Interviewer: The target is a PilZ domain-containing protein from Pseudomonadota, with this sequence: MQTCLSAIDARHANRHDVEYQVIAQHRRLGEFPLSIGNISASCFLGTHVRSLRRGDRVSMRLPVVGWIEAHLVWASDERAGFQFERLIRIDDFTDLLAALENK

The starting binder is this nanobody: EVQLVESGGGLVQPGGSLRLSCTTSTSGLRVVYMGWYRQAPGKQRELVASILSGGYTFYADSMKGRFTISRDNARNTVFLEMNNLTTEDTAVYYCNAYVMINPDKLREYWGQGTQVTVSS

Designer: All structures and outcomes here come from comparing computed predictions, and none is measured.

Interviewer: What does L106Y, in the binder's CDR3 loop, do?

Designer: It is predicted to impair binding severely. The leucine lies against the target's V22, I23 and P33, and with tyrosine the binder cannot be placed reliably. This nonpolar patch probably lacks room for a large ring.

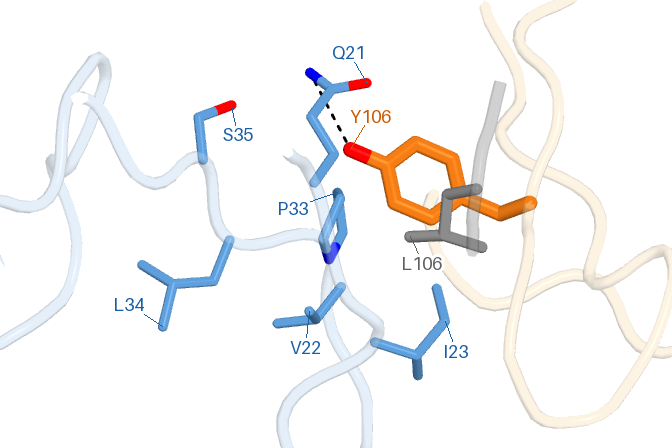
L106Y near target V22, I23 and P33, with the old side chain gray, the new one orange and target residues blue. Only one of the repeated predictions is pictured each time, with dashes for its possible hydrogen bonds; the text follows the consensus of the predictions, so the two can differ.

Interviewer: What about Y56L, in CDR2?

Designer: Predicted binding is much weaker. The tyrosine touches target R28, L29 and S51, while the leucine design has no convincing fit. This partly polar surface may need the flat ring, its hydroxyl or both.

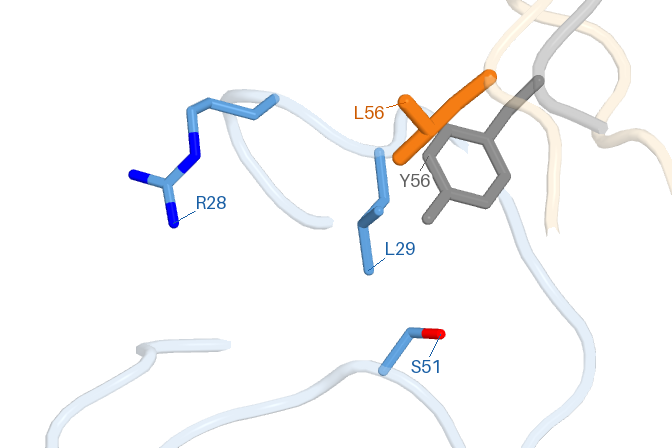
Y56L beside target R28, L29 and S51.

Interviewer: How does M100R, in CDR3, fare?

Designer: It is predicted to be deleterious. Methionine rests on target I23, and with arginine the binder's position becomes uncertain. A charged group is plausibly a poor partner for that hydrocarbon side chain.

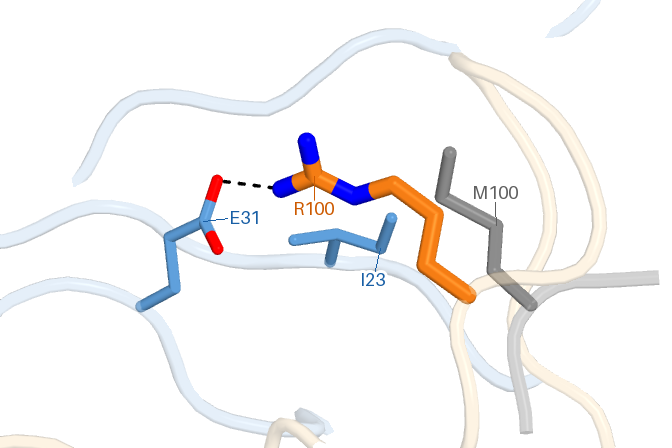
M100R with target I23 and E31.

Interviewer: And Y56N, back in CDR2?

Designer: That design is far less likely to bind, by the model. No dependable complex emerges. Asparagine is polar but probably too small to cover target R28, L29 and S51 as tyrosine does.

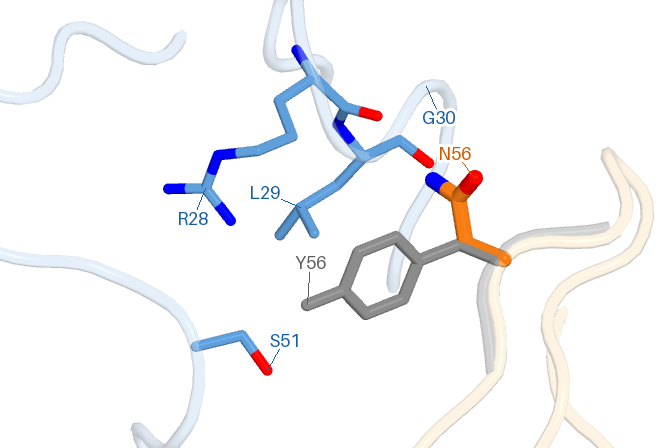
Y56N laid onto the earlier design's pose, near target R28, L29 and S51.

Interviewer: What happens with K105L, in CDR3?

Designer: It is predicted to be very harmful. The binder's lysine touches the target's K103, and leucine leaves the docking unresolved. A contact between like-charged residues doesn't explain so large a loss.

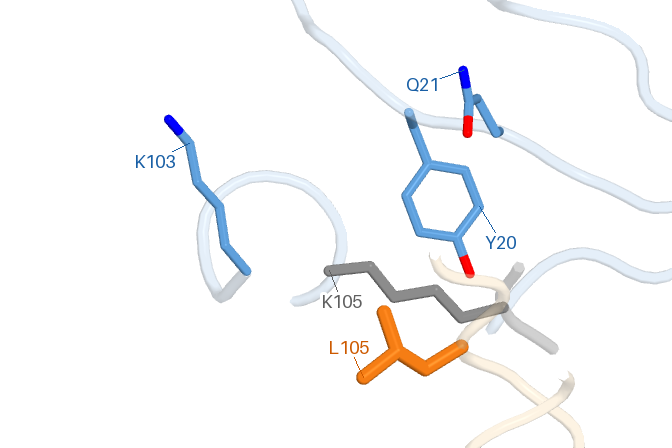
K105L near target Y20, Q21 and K103.

Interviewer: What about Y98F, in the same loop?

Designer: It is predicted to improve binding, and this design replaces the starting one as the running best. Phenylalanine keeps the tyrosine's contacts with target Q21 and P33. The ring seems to do the work, and the hydroxyl may have been costly to shield from water.

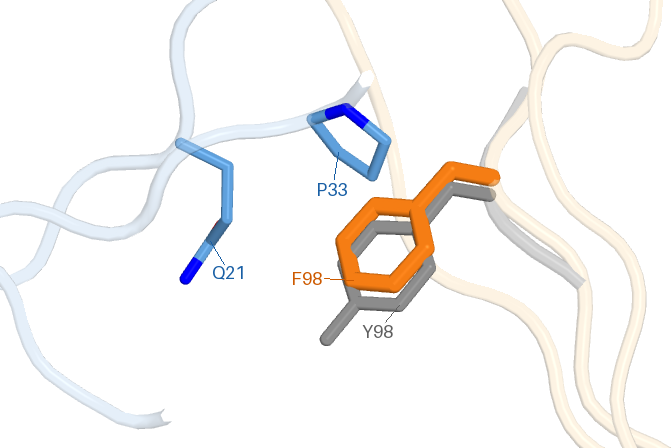
Y98F beside target Q21 and P33.

Interviewer: With Y98F carried forward, what does D104A do in CDR3?

Designer: Predicted binding is weaker. Aspartate forms a salt bridge with target R61. Alanine still touches that arginine but cannot pair with its charge, which probably accounts for the loss.

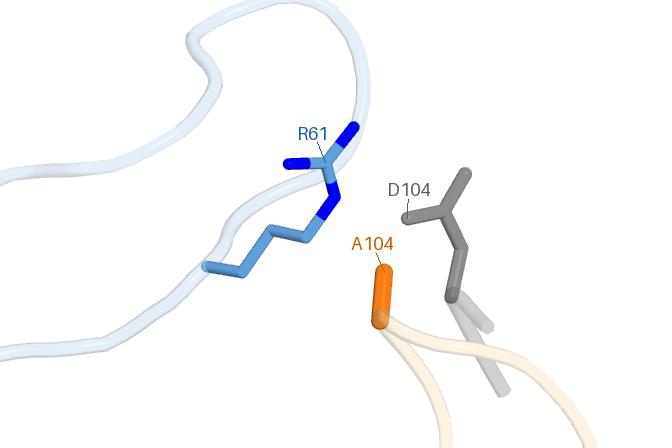
D104A with target R61.

Interviewer: How about V32Y, in CDR1?

Designer: It is predicted to be strongly deleterious. Valine sits against target E31 and F32, on a strand, and tyrosine yields no trustworthy arrangement. The ring is probably too bulky for such a close approach.

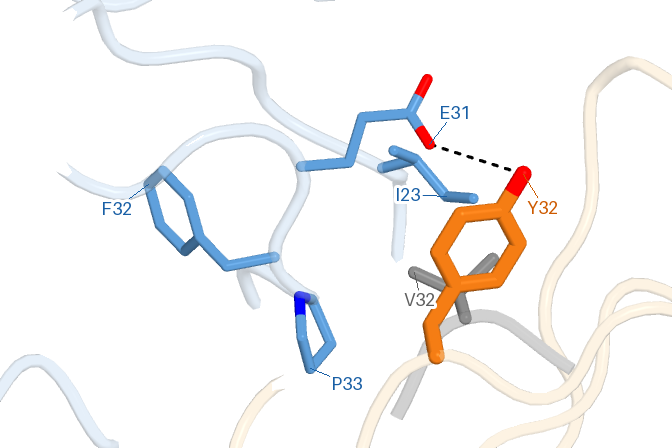
V32Y near target I23, E31, F32 and P33.

Interviewer: What does K105L do now that the binder has F98?

Designer: Again it is predicted to impair binding severely. Replacing the lysine next to target K103 leaves the complex uncertain. Perhaps this position is exposed to water or helps shape the loop, but the contacts don't say.

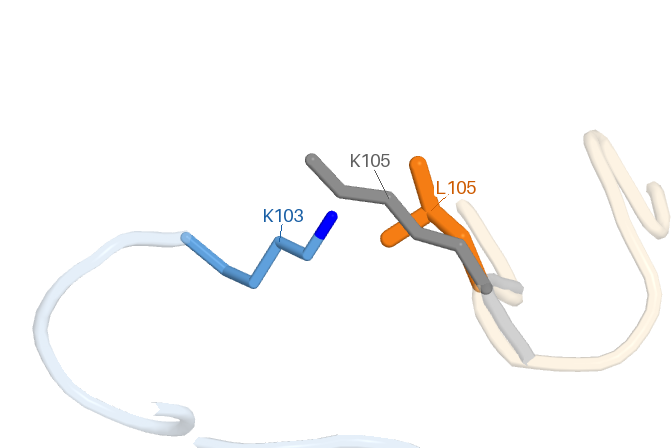
K105L beside target K103.

Interviewer: And L52I, in CDR2?

Designer: Predicted binding is far weaker. Leucine meets target L29 and F32, whereas the isoleucine design finds no clear placement. The two are equally large and both nonpolar, so isoleucine's branch next to the backbone may be the problem.

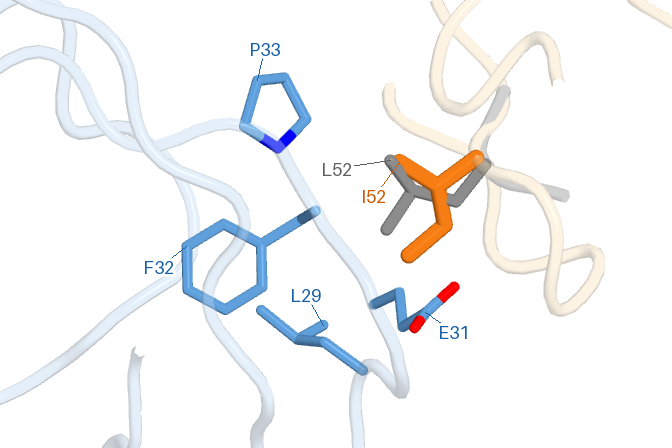
L52I with target L29 and F32.

Interviewer: What comes of F58D, also in CDR2?

Designer: It is predicted to be very harmful. Phenylalanine leans on target R50, and aspartate keeps that contact while adding a salt bridge. An ion pair may not repay the cost of stripping water from its charges, though the size of the loss is unexplained.

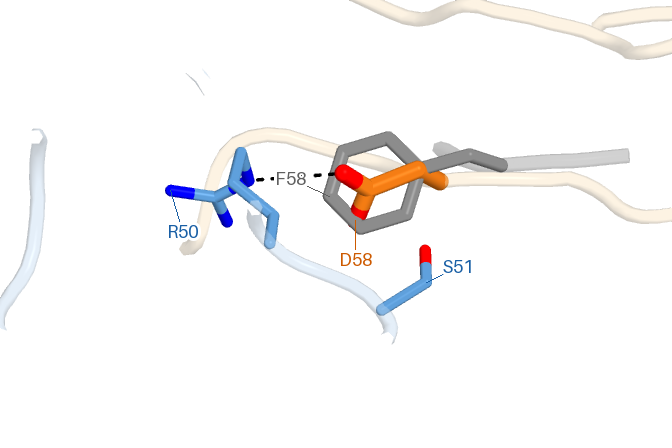
F58D near target R50 and S51.

Interviewer: What about L52V?

Designer: The design is much less likely to bind, by the model, and its orientation is in doubt. Valine may fall short of target L29 and F32. It also branches like isoleucine, suggesting that leucine's particular shape matters.

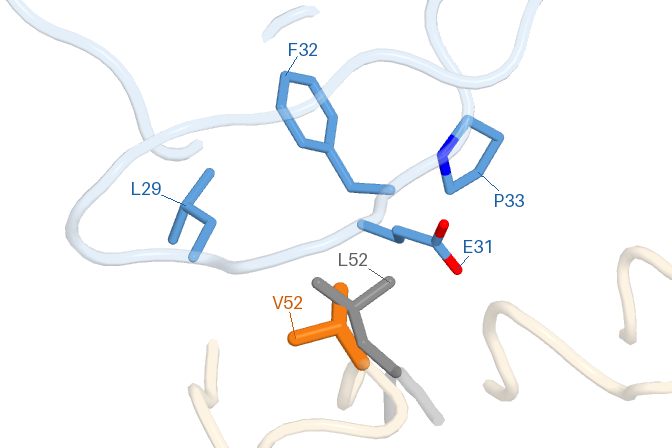
L52V with target L29 and F32.

Interviewer: How does L106A, in CDR3, fare?

Designer: It is predicted to be beneficial, making Y98F/L106A the running best. In the Y98F design, leucine touches target P33. Alanine instead meets Q21 and I23, and its backbone hydrogen-bonds to the backbone of Q21. A small side chain may let the loop approach the target's strand, which also fits the tyrosine result.

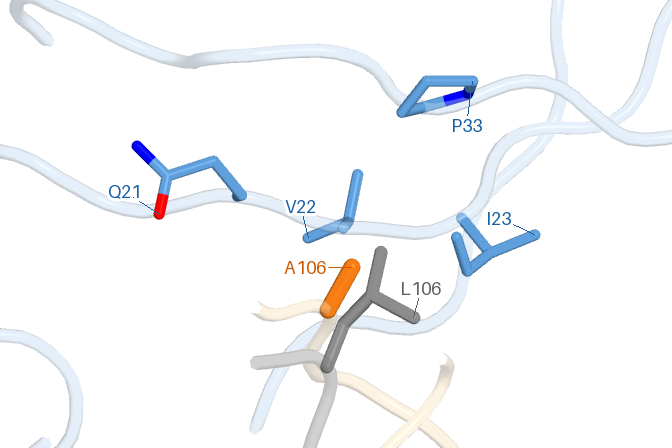
L106A near target Q21, I23 and P33.

Interviewer: On that design, what does V32I do in CDR1?

Designer: Predicted binding is stronger, so V32I joins the running best. Isoleucine keeps valine's contacts with target I23 and E31 and trades F32 for P33. Elsewhere, binder D104 loses its backbone hydrogen bond to target Y20, and binder A106 loses its packing against Q21 and I23. The extra carbon may fill space well enough to outweigh those losses.

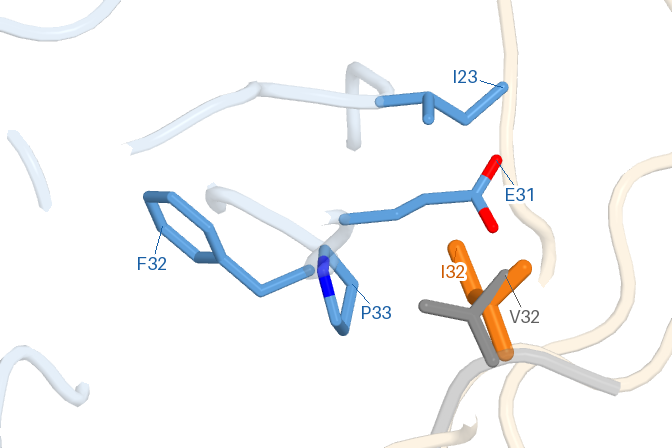
V32I among target I23, E31, F32 and P33.

Interviewer: And D104R, in CDR3?

Designer: It is predicted to impair binding. Arginine still touches target R61 and P63 and gains a hydrogen bond between its backbone and that of target I23. However, the salt bridge gives way to a positive charge near R61, and repulsion probably dominates.

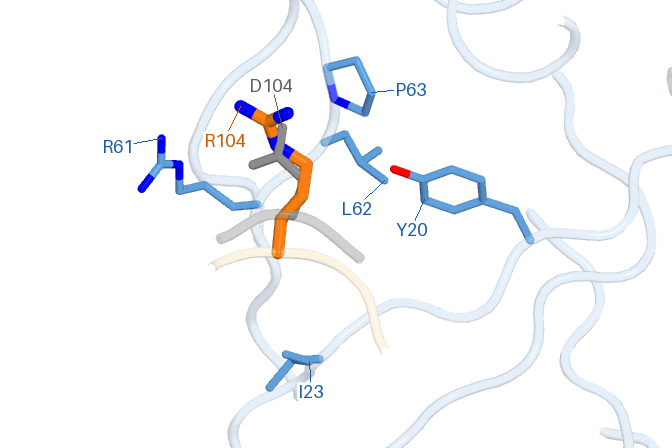
D104R near target I23, R61 and P63.

Interviewer: What does D104A do on this running best?

Designer: Here it is predicted to be roughly neutral, and it isn't kept. Alanine still touches target R61 but loses the salt bridge and the P63 contact. New hydrogen bonds may compensate, linking its backbone to that of target I23, and binder S53 to target E31.

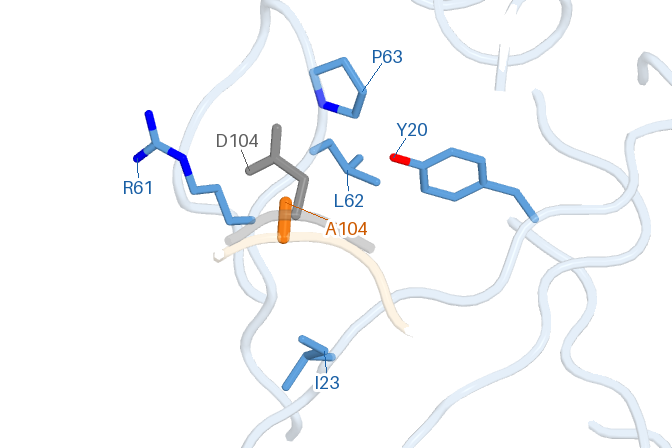
D104A near target I23, R61 and P63.

Interviewer: And F58D on the same background?

Designer: It is predicted to be about harmless, and the running best stays. A salt bridge to target R50 replaces the ring's packing. Binder S53 gains a hydrogen bond to target E31, while binder Y56 loses touch with target R28. These changes may cancel out, and the contrast with the earlier F58D design shows how much background can matter.

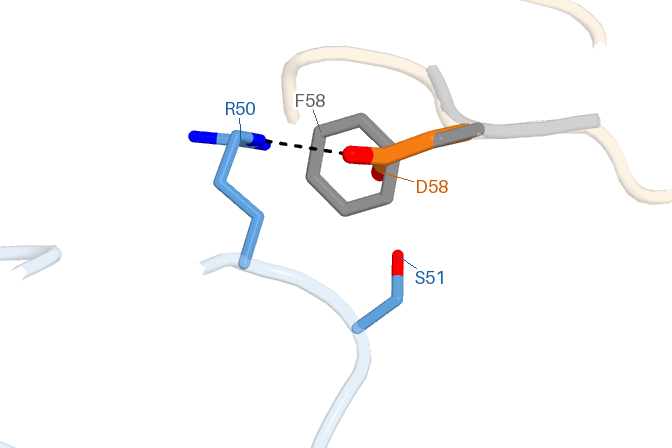
F58D beside target R50 and S51.

Interviewer: What about I32G, in CDR1?

Designer: It is predicted to be strongly deleterious. Glycine has no side chain to meet target I23, E31 and P33, and no credible complex results. Lost packing and a floppier loop are both plausible causes.

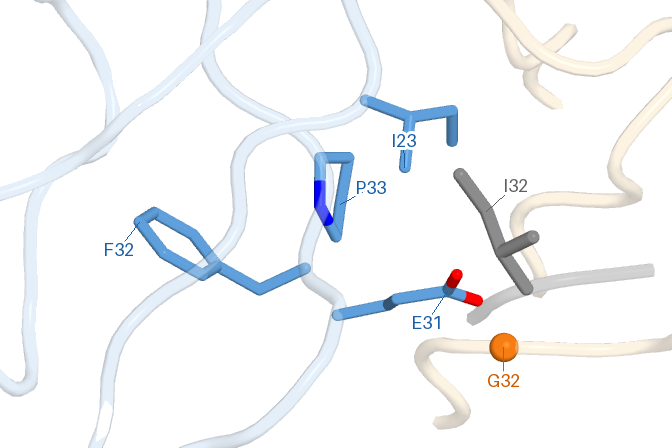
I32G near target I23, E31 and P33.

Interviewer: Which design is best overall?

Designer: V32I/Y98F/L106A, whose predicted binding is far stronger than the starting design's, though its modelled interface is only moderately confident. Its sequence is: EVQLVESGGGLVQPGGSLRLSCTTSTSGLRVIYMGWYRQAPGKQRELVASILSGGYTFYADSMKGRFTISRDNARNTVFLEMNNLTTEDTAVYYCNAFVMINPDKAREYWGQGTQVTVSS

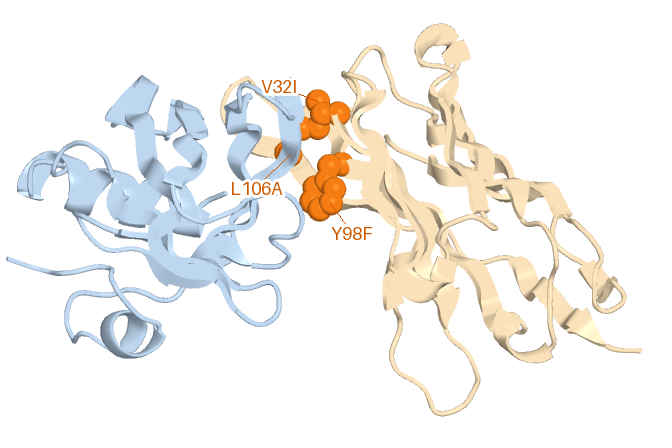
The whole final complex, with the target pale blue, the binder pale orange and the V32I/Y98F/L106A side chains as orange spheres.

Interviewer: What does this target want from a binder?

Designer: The predictions favor closely fitted nonpolar side chains along the target's strands at Q21 to I23 and L29 to P33. On the binder, that means isoleucine at 32, leucine at 52, phenylalanine at 98 and methionine over arginine at 100. At 106 they favor a small alanine, whose backbone pairs with target Q21.

They also favor keeping binder Y56 and K105, the latter now against target Y20. Binder D104 and F58 suit target R61 and R50, although D104A and F58D are each tolerated in the best design. Binder R30, Y33 and L47 contact target E31, P33 and R50 respectively, but no replacement tests them.

The choices to avoid, by these predictions, are tyrosine at 32 or 106, glycine at 32, branching next to the backbone at 52, losing the ring at 56, leucine at 105 and a positive charge facing target R61.